The target is a DUF4738 domain-containing protein from Bacteroidaceae, possibly a single domain of it, with the sequence: MMKNIVYMLACVSVLFLSACSSKSKDGSDMQVLMQDSTEVAGPQRMQVSDVKTTFTYKGKEYRSSVVRQPDESLPVVTDEQGGKFIDNRITLRIMSGGKQVVDKVFTKESFASLVDARFMKYAILEGLVFDQTTPGGMIYAASVCYPQSDLYVPIRLTITADGNISMAKEELMEDYQPDSIR

The starting design is a 70-residue minibinder with the sequence: MSEEERELAAEMAEYLVGKNYEAFAEAAREFGASEEQIREFLEFFQESGYEGAFYPAYRFAVHFIESLKQ

A model of the two together, with the target as the first chain:
Amino acid sequence: MMKNIVYMLACVSVLFLSACSSKSKDGSDMQVLMQDSTEVAGPQRMQVSDVKTTFTYKGKEYRSSVVRQPDESLPVVTDEQGGKFIDNRITLRIMSGGKQVVDKVFTKESFASLVDARFMKYAILEGLVFDQTTPGGMIYAASVCYPQSDLYVPIRLTITADGNISMAKEELMEDYQPDSIR
Amino acid sequence: MSEEERELAAEMAEYLVGKNYEAFAEAAREFGASEEQIREFLEFFQESGYEGAFYPAYRFAVHFIESLKQ
Repeated sequence: MMKNIVYMLACVSVLFLSACSSKSKDGSDMQVLMQDSTEVAGPQRMQVSDVKTTFTYKGKEYRSSVVRQPDESLPVVTDEQGGKFIDNRITLRIMSGGKQVVDKVFTKESFASLVDARFMKYAILEGLVFDQTTPGGMIYAASVCYPQSDLYVPIRLTITADGNISMAKEELMEDYQPDSIR
Repeated sequence: MSEEERELAAEMAEYLVGKNYEAFAEAAREFGASEEQIREFLEFFQESGYEGAFYPAYRFAVHFIESLKQ
């Protein structure tokens, strides 16, 4: 009874509670100043992201904040066509009961043991998102990717109630395995 | 989650990354989403900063589909 409802509520809570930001935009005025089909002058950046999630894990409420920011102190990534990209740092904060469970900064180098060095050279830290809860922990999904491409390394983070983080490369499901590293 | 649902999640992620929100909404309706569920998801996604990020978009699509199966 309650277990099935809790799982569904947790998934629903992630979607609903994440919608607390409603900032309007002001970017449309600028289209006269931009060239349509060419690269922007200077290195390209991902948007700042600040995703907040509330979920229940083992009967306790957890509040999660994941902030991705371009970080110009990190080495600029240059792709094979000479495109330049600013890499990101990601800050994960998890609170429960007024106590800090996790407060950790990630860069792509945080995952160096899981990502081939040749891939890492051309990659950026693309994202870190809450995924789900399991009996083994709070699961987060990370992606180290070639910028603006579908070539990525999926990484699973498993976080315990006391804030221990373990990481592993996510195996692709047999139903969805392209022939490339994509 | 079924193989068909995983394929739908991947299809949805491609629409989301490509900003084809009309195709996303049509796929979501065919799976049974209400217009309110679609609107709320798209508002979340567009403000998340993950436009253009396939794997994060795929994970969001998976959880969207799971939320619709209540």

The site consists of target strands bearing Val51, Arg68, Glu126, Val129, Asp131, Ala141 and Tyr152, together with nearby loops. The binder meets it mainly through helix 4 and the preceding loop. Nothing here is measured in the laboratory: all structures and outcomes are computed predictions. Each design edits the baseline, meaning the best design so far.

## Design 1: Tyr50Arg

Binder Tyr50, in the loop before helix 4, packs against target Gly127 and Val129 and hydrogen-bonds to the Leu128 backbone. Under Tyr50Arg, predicted binding is far worse, and the baseline is unchanged. The variant cannot be placed reliably on the target. A plausible cause is that the edit gives up aromatic packing while bringing positive charge near target Arg68.

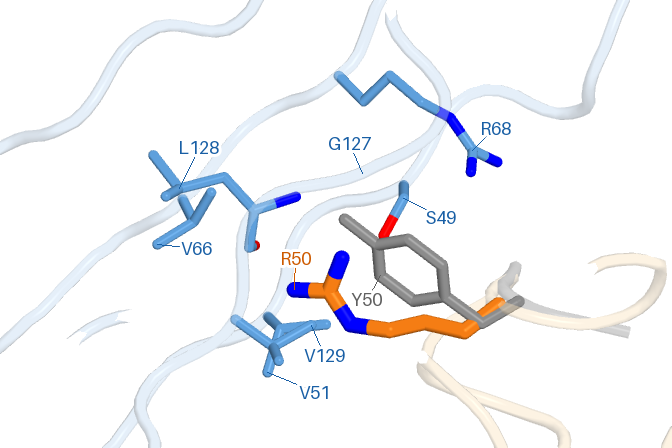
Tyr50Arg overlaid on the earlier pose, with the old side chain in gray, the new one in orange and target residues, including Arg68, Gly127 and Val129, in blue. Throughout, dashed lines are the polar contacts of just the one model drawn; some don't hold up in repeat predictions, and the text doesn't count them.

## Design 2: Gln70Ile

Gln70, the binder's last residue, has no stable contact with the target. The predicted result of Gln70Ile is a neutral change, and the edit is dropped. The pose moves, but isoleucine also stays clear of the target, which probably explains why polarity matters little here.

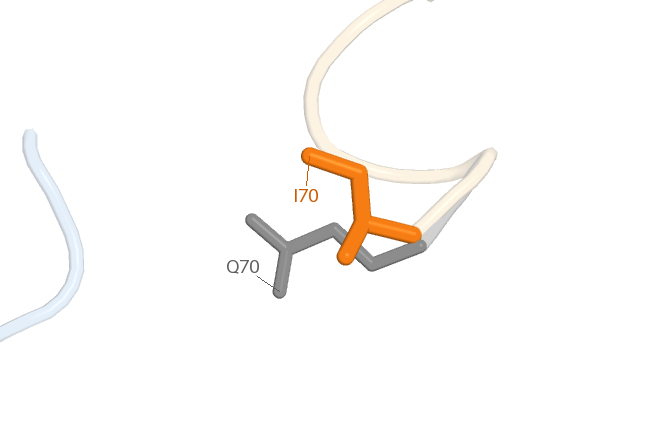
Gln70Ile, with the old binder overlaid on the new pose and no target residue close enough to draw.

## Design 3: Arg59Lys

Arg59, on binder helix 4, lies against target Asp131 and Ala141 and forms a salt bridge with Asp131. Arg59Lys gives a large gain in predicted affinity and becomes the baseline. Lysine preserves these interactions and also reaches target Val129. The binder repositions, and its His63 gains a hydrogen bond to the target Phe130 backbone. Lysine may fit better because it supplies the same charge without arginine's broad guanidinium group.

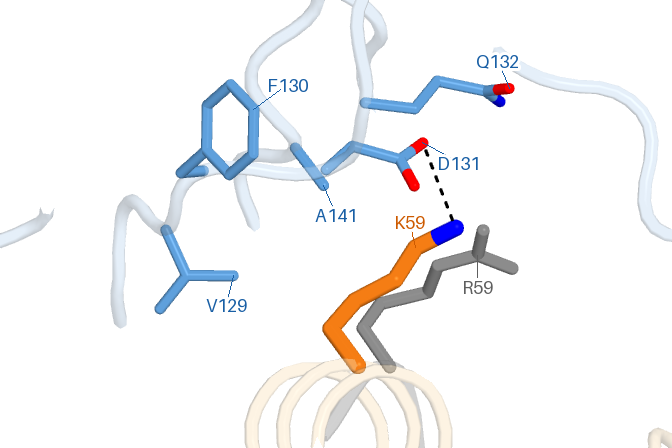
Arg59Lys beside target Val129, Asp131 and Ala141.

## Design 4: Tyr58Phe

Binder Tyr58 is also on helix 4 but makes no lasting target contact. Against the baseline, the computed binding of Tyr58Phe is about equivalent, so tyrosine stays. Phenylalanine does not engage the target either, despite a change in pose, suggesting that the hydroxyl has no role at the interface.

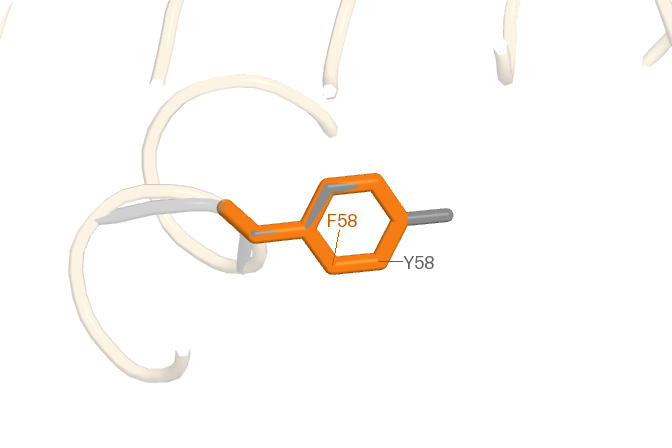
Tyr58Phe, with the old binder superposed on the new pose and no target residue within drawing range.

## Design 5: Met12Leu

Met12, on binder helix 1, has no persistent partner on the target. Under Met12Leu, modelled binding is essentially unaffected, and the edit is not kept. Leucine likewise remains outside the interface, where exchanging one hydrophobic, helix-friendly side chain for another probably changes little.

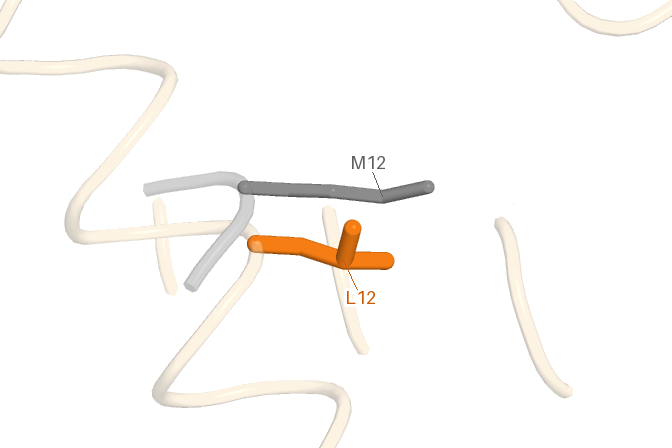
Met12Leu, with no target residue near enough to be shown.

## Design 6: Arg6Ile

Binder Arg6, near the start of helix 1, makes no steady contact in this baseline. In the prediction, Arg6Ile amounts to a neutral change, and arginine is retained. The pose shifts without isoleucine finding a partner, so the charge appears dispensable in this design.

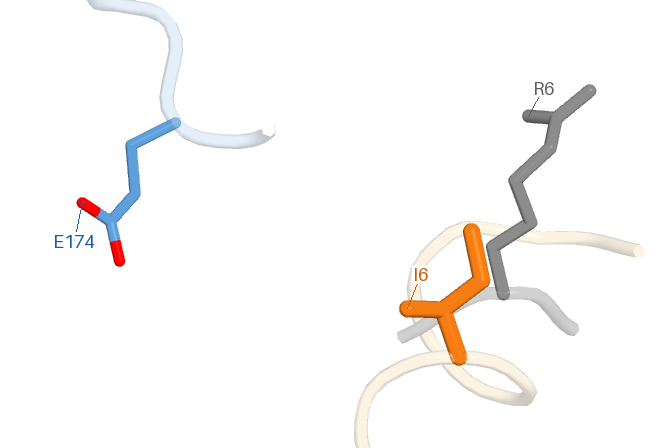
Arg6Ile, shown with target Glu174.

## Design 7: Tyr50Glu

In the current baseline, binder Tyr50 rests against target Val51, Arg68, Gly127 and Val129 and still hydrogen-bonds to the Leu128 backbone. Tyr50Glu yields a predicted affinity gain and is carried forward.

Glutamate replaces those contacts with a salt bridge to target Arg68 and a hydrogen bond to target Ser49. In the adjusted pose, binder Phe54 gains a backbone hydrogen bond to target Glu126 and packing against Asp150. Binder His63 loses its bond to target Phe130, and binder Glu14 approaches the like charge of target Asp150. Pairing with Arg68 seems to outweigh these costs, consistent with the poor prediction for arginine at position 50.

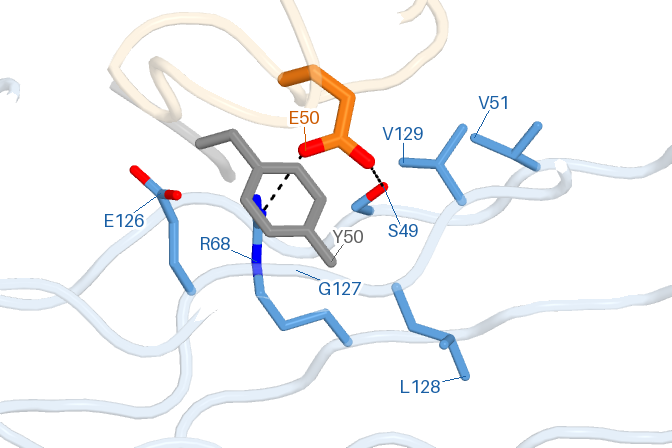
Tyr50Glu among target Ser49, Arg68, Gly127 and Val129.

## Design 8: Glu50Ser

Binder Glu50 now interacts with target Ser49 and Arg68. Compared with the baseline, Glu50Ser is predicted to bind far worse, so glutamate remains. Serine holds no stable target contact. As the binder moves, its Tyr55 loses a backbone hydrogen bond to target Glu126, while its Glu47 meets target Leu17, outside the site. Serine probably offers too little, having neither glutamate's charge and reach nor tyrosine's packing surface.

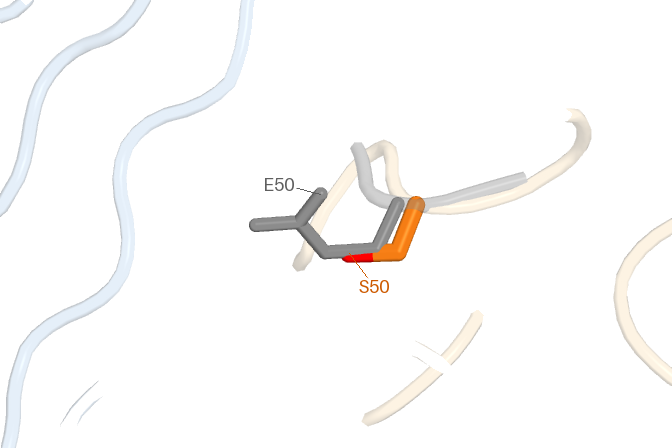
Glu50Ser, with the old binder overlaid on the new pose and no target residue close enough to appear.

## Design 9: Phe60Tyr

Phe60, on binder helix 4, lies against target Val51 and Val129. Under Phe60Tyr, predicted binding is better, and the variant becomes the baseline. The pose changes, and tyrosine keeps only the Val129 contact. Its hydroxyl makes no evident hydrogen bond to the target, so the contacts do not explain the gain.

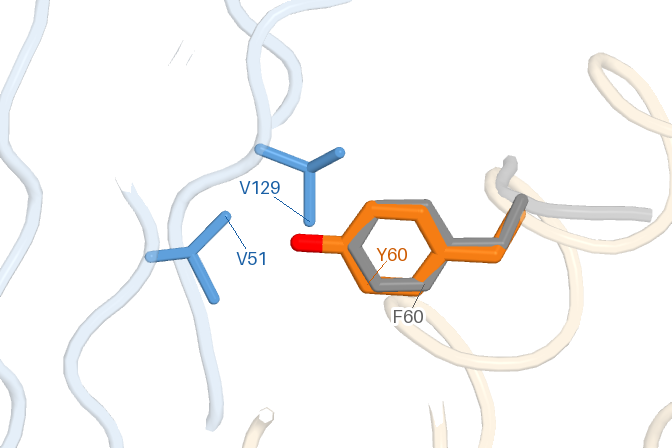
Phe60Tyr next to target Val51 and Val129.

## Design 10: Phe54His

Binder Phe54, at the start of helix 4, packs against target Asp150 and Tyr152 and makes a backbone hydrogen bond to Glu126. The computed effect of Phe54His is neutral, and the baseline stands. Histidine keeps these interactions and adds packing and a hydrogen bond at target Ser149, the latter to its backbone. The shifted pose separates binder Glu14 from target Asp150 but costs binder Lys59 its Val129 contact. These changes may cancel, with either ring suiting this partly polar patch.

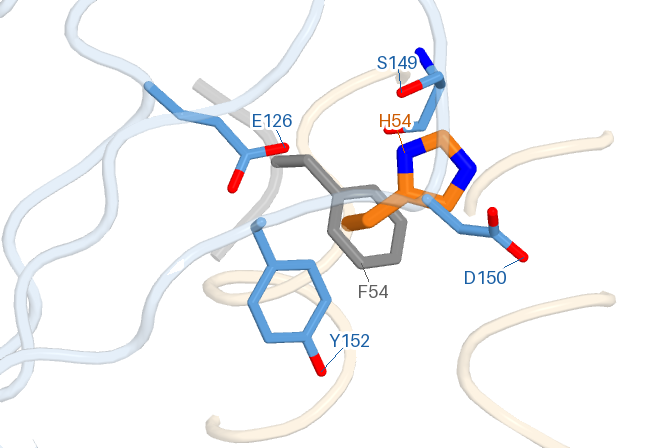
Phe54His beside target Glu126, Ser149, Asp150 and Tyr152.

## Design 11: Ala53Lys

Ala53, in the binder loop just before helix 4, sits against target Glu126. Ala53Lys brings a large loss of predicted affinity and is discarded. No dependable pose emerges. Although lysine could in principle pair with Glu126, its long side chain may not fit, and target Arg68 is nearby to repel it.

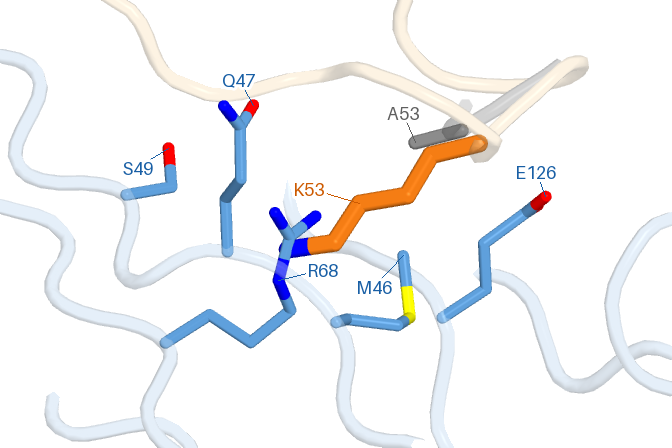
Ala53Lys overlaid on the earlier pose, near target Met46, Arg68 and Glu126.

## Design 12: Ala53Thr

Binder Ala53 again starts with its methyl group against target Glu126. The modelled binding of Ala53Thr is about equivalent to that of the baseline, which keeps alanine. Threonine only grazes target Met46, Arg68 and Glu126. Elsewhere, gains such as binder Phe54 packing against target Gln148 and Ser149 accompany lost hydrogen bonds, from binder Glu51 to target Gln47 and from binder His63 to target Asp131. A compact side chain seems to be accommodated without net benefit.

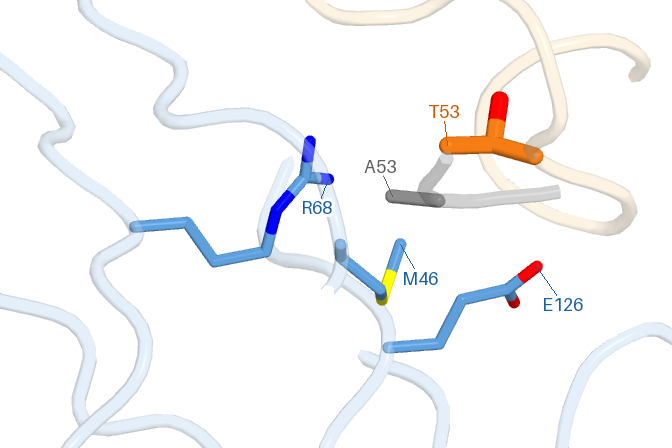
Ala53Thr with target Met46, Arg68 and Glu126.

## Design 13: Pro56Ala

Pro56, early in binder helix 4, nestles against target Glu126 and Val129. Under Pro56Ala, binding is predicted to be far worse, and proline is retained. Alanine makes only marginal contact with Val129. The binder shifts, losing hydrogen bonds from its Tyr55 backbone to target Glu126 and from its His63 to target Asp131, although His63 regains the Phe130 backbone. The proline ring probably both fills space against the target strand and stiffens the start of the helix.

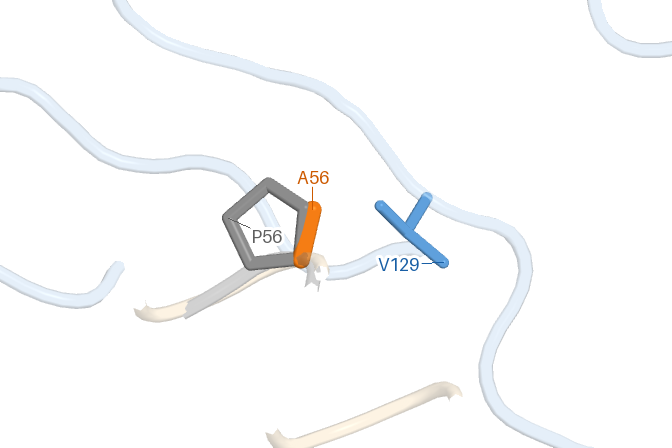
Pro56Ala near target Val129, with the old binder superposed on the new pose.

## Design 14: Lys59Tyr

Binder Lys59 lies along target Val129, Asp131 and Ala141, forming a salt bridge with Asp131. Lys59Tyr is a large predicted setback, so lysine stays. Tyrosine touches the same residues but cannot form the salt bridge. In the altered pose, binder Pro56 leaves target Val129, and binder Glu51 and His63 lose their hydrogen bonds to target Gln47 and Asp131. Taken with the arginine comparison, this suggests that the position suits a side chain both positive and slender.

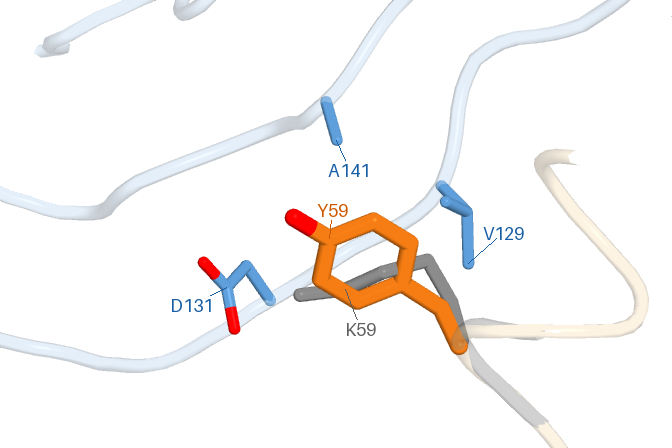
Lys59Tyr by target Val129, Asp131 and Ala141, with the old binder overlaid on the new pose.

## Design 15: Ala53Gln

In the baseline, binder Ala53 contacts only target Glu126. With Ala53Gln, predicted affinity falls steeply, and the edit is not adopted. Glutamine touches target Met46 as well as Glu126, but the binder moves, and its Glu51, Tyr55 and His63 lose hydrogen bonds to target Gln47, Glu126 and Asp131, respectively. Because uncharged glutamine and charged lysine both fare poorly while threonine is tolerated, length is the likelier problem.

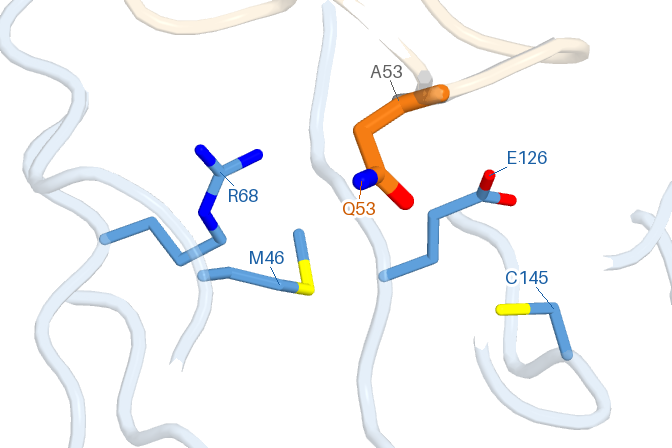
Ala53Gln near target Met46, Arg68 and Glu126, with the old binder superposed on the new pose.

## Final design

The overall best is design 9, carrying Tyr50Glu+Arg59Lys+Phe60Tyr. It has a confidently modelled interface and is predicted to bind far better than the starting design. Its sequence is: MSEEERELAAEMAEYLVGKNYEAFAEAAREFGASEEQIREFLEFFQESGEEGAFYPAYKYAVHFIESLKQ

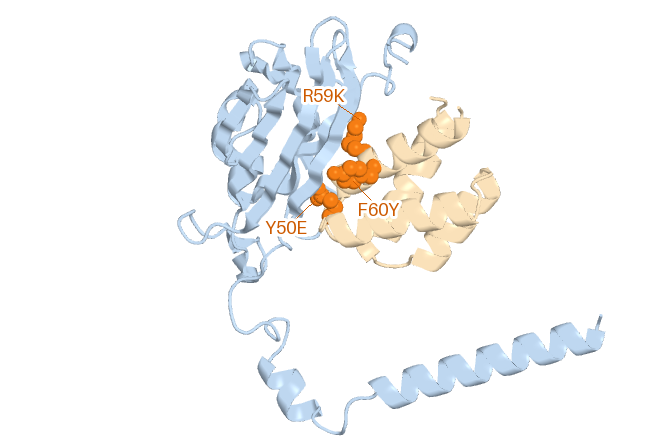
The final complex, with the target in pale blue, the binder in pale orange and the side chains changed from the start as orange spheres.

## What the target wants

The predictions favor a closely fitted binder loop and helix 4, with complementary charges at two positions: glutamate at 50 for target Arg68 and lysine at 59 for target Asp131. Between them, they favor a small residue at 53 (alanine or threonine), a ring at 54 (phenylalanine or histidine) and proline at 56, against target Glu126 and Val129. At 60, tyrosine is preferred to phenylalanine for reasons that remain unclear.

Binder Tyr55, packed against target Ala141, Ser143, Tyr152 and Pro154, and binder His63, hydrogen-bonded to target Asp131, also look central, although neither is edited. The substitutions at binder positions 6, 12, 58 and 70 make little predicted difference, though Arg6 does pair with target Asp175 in the final model.

The predictions disfavor arginine or serine at 50, long side chains at 53, trimming Pro56 to alanine, and replacing the positive charge at 59 with an aromatic ring.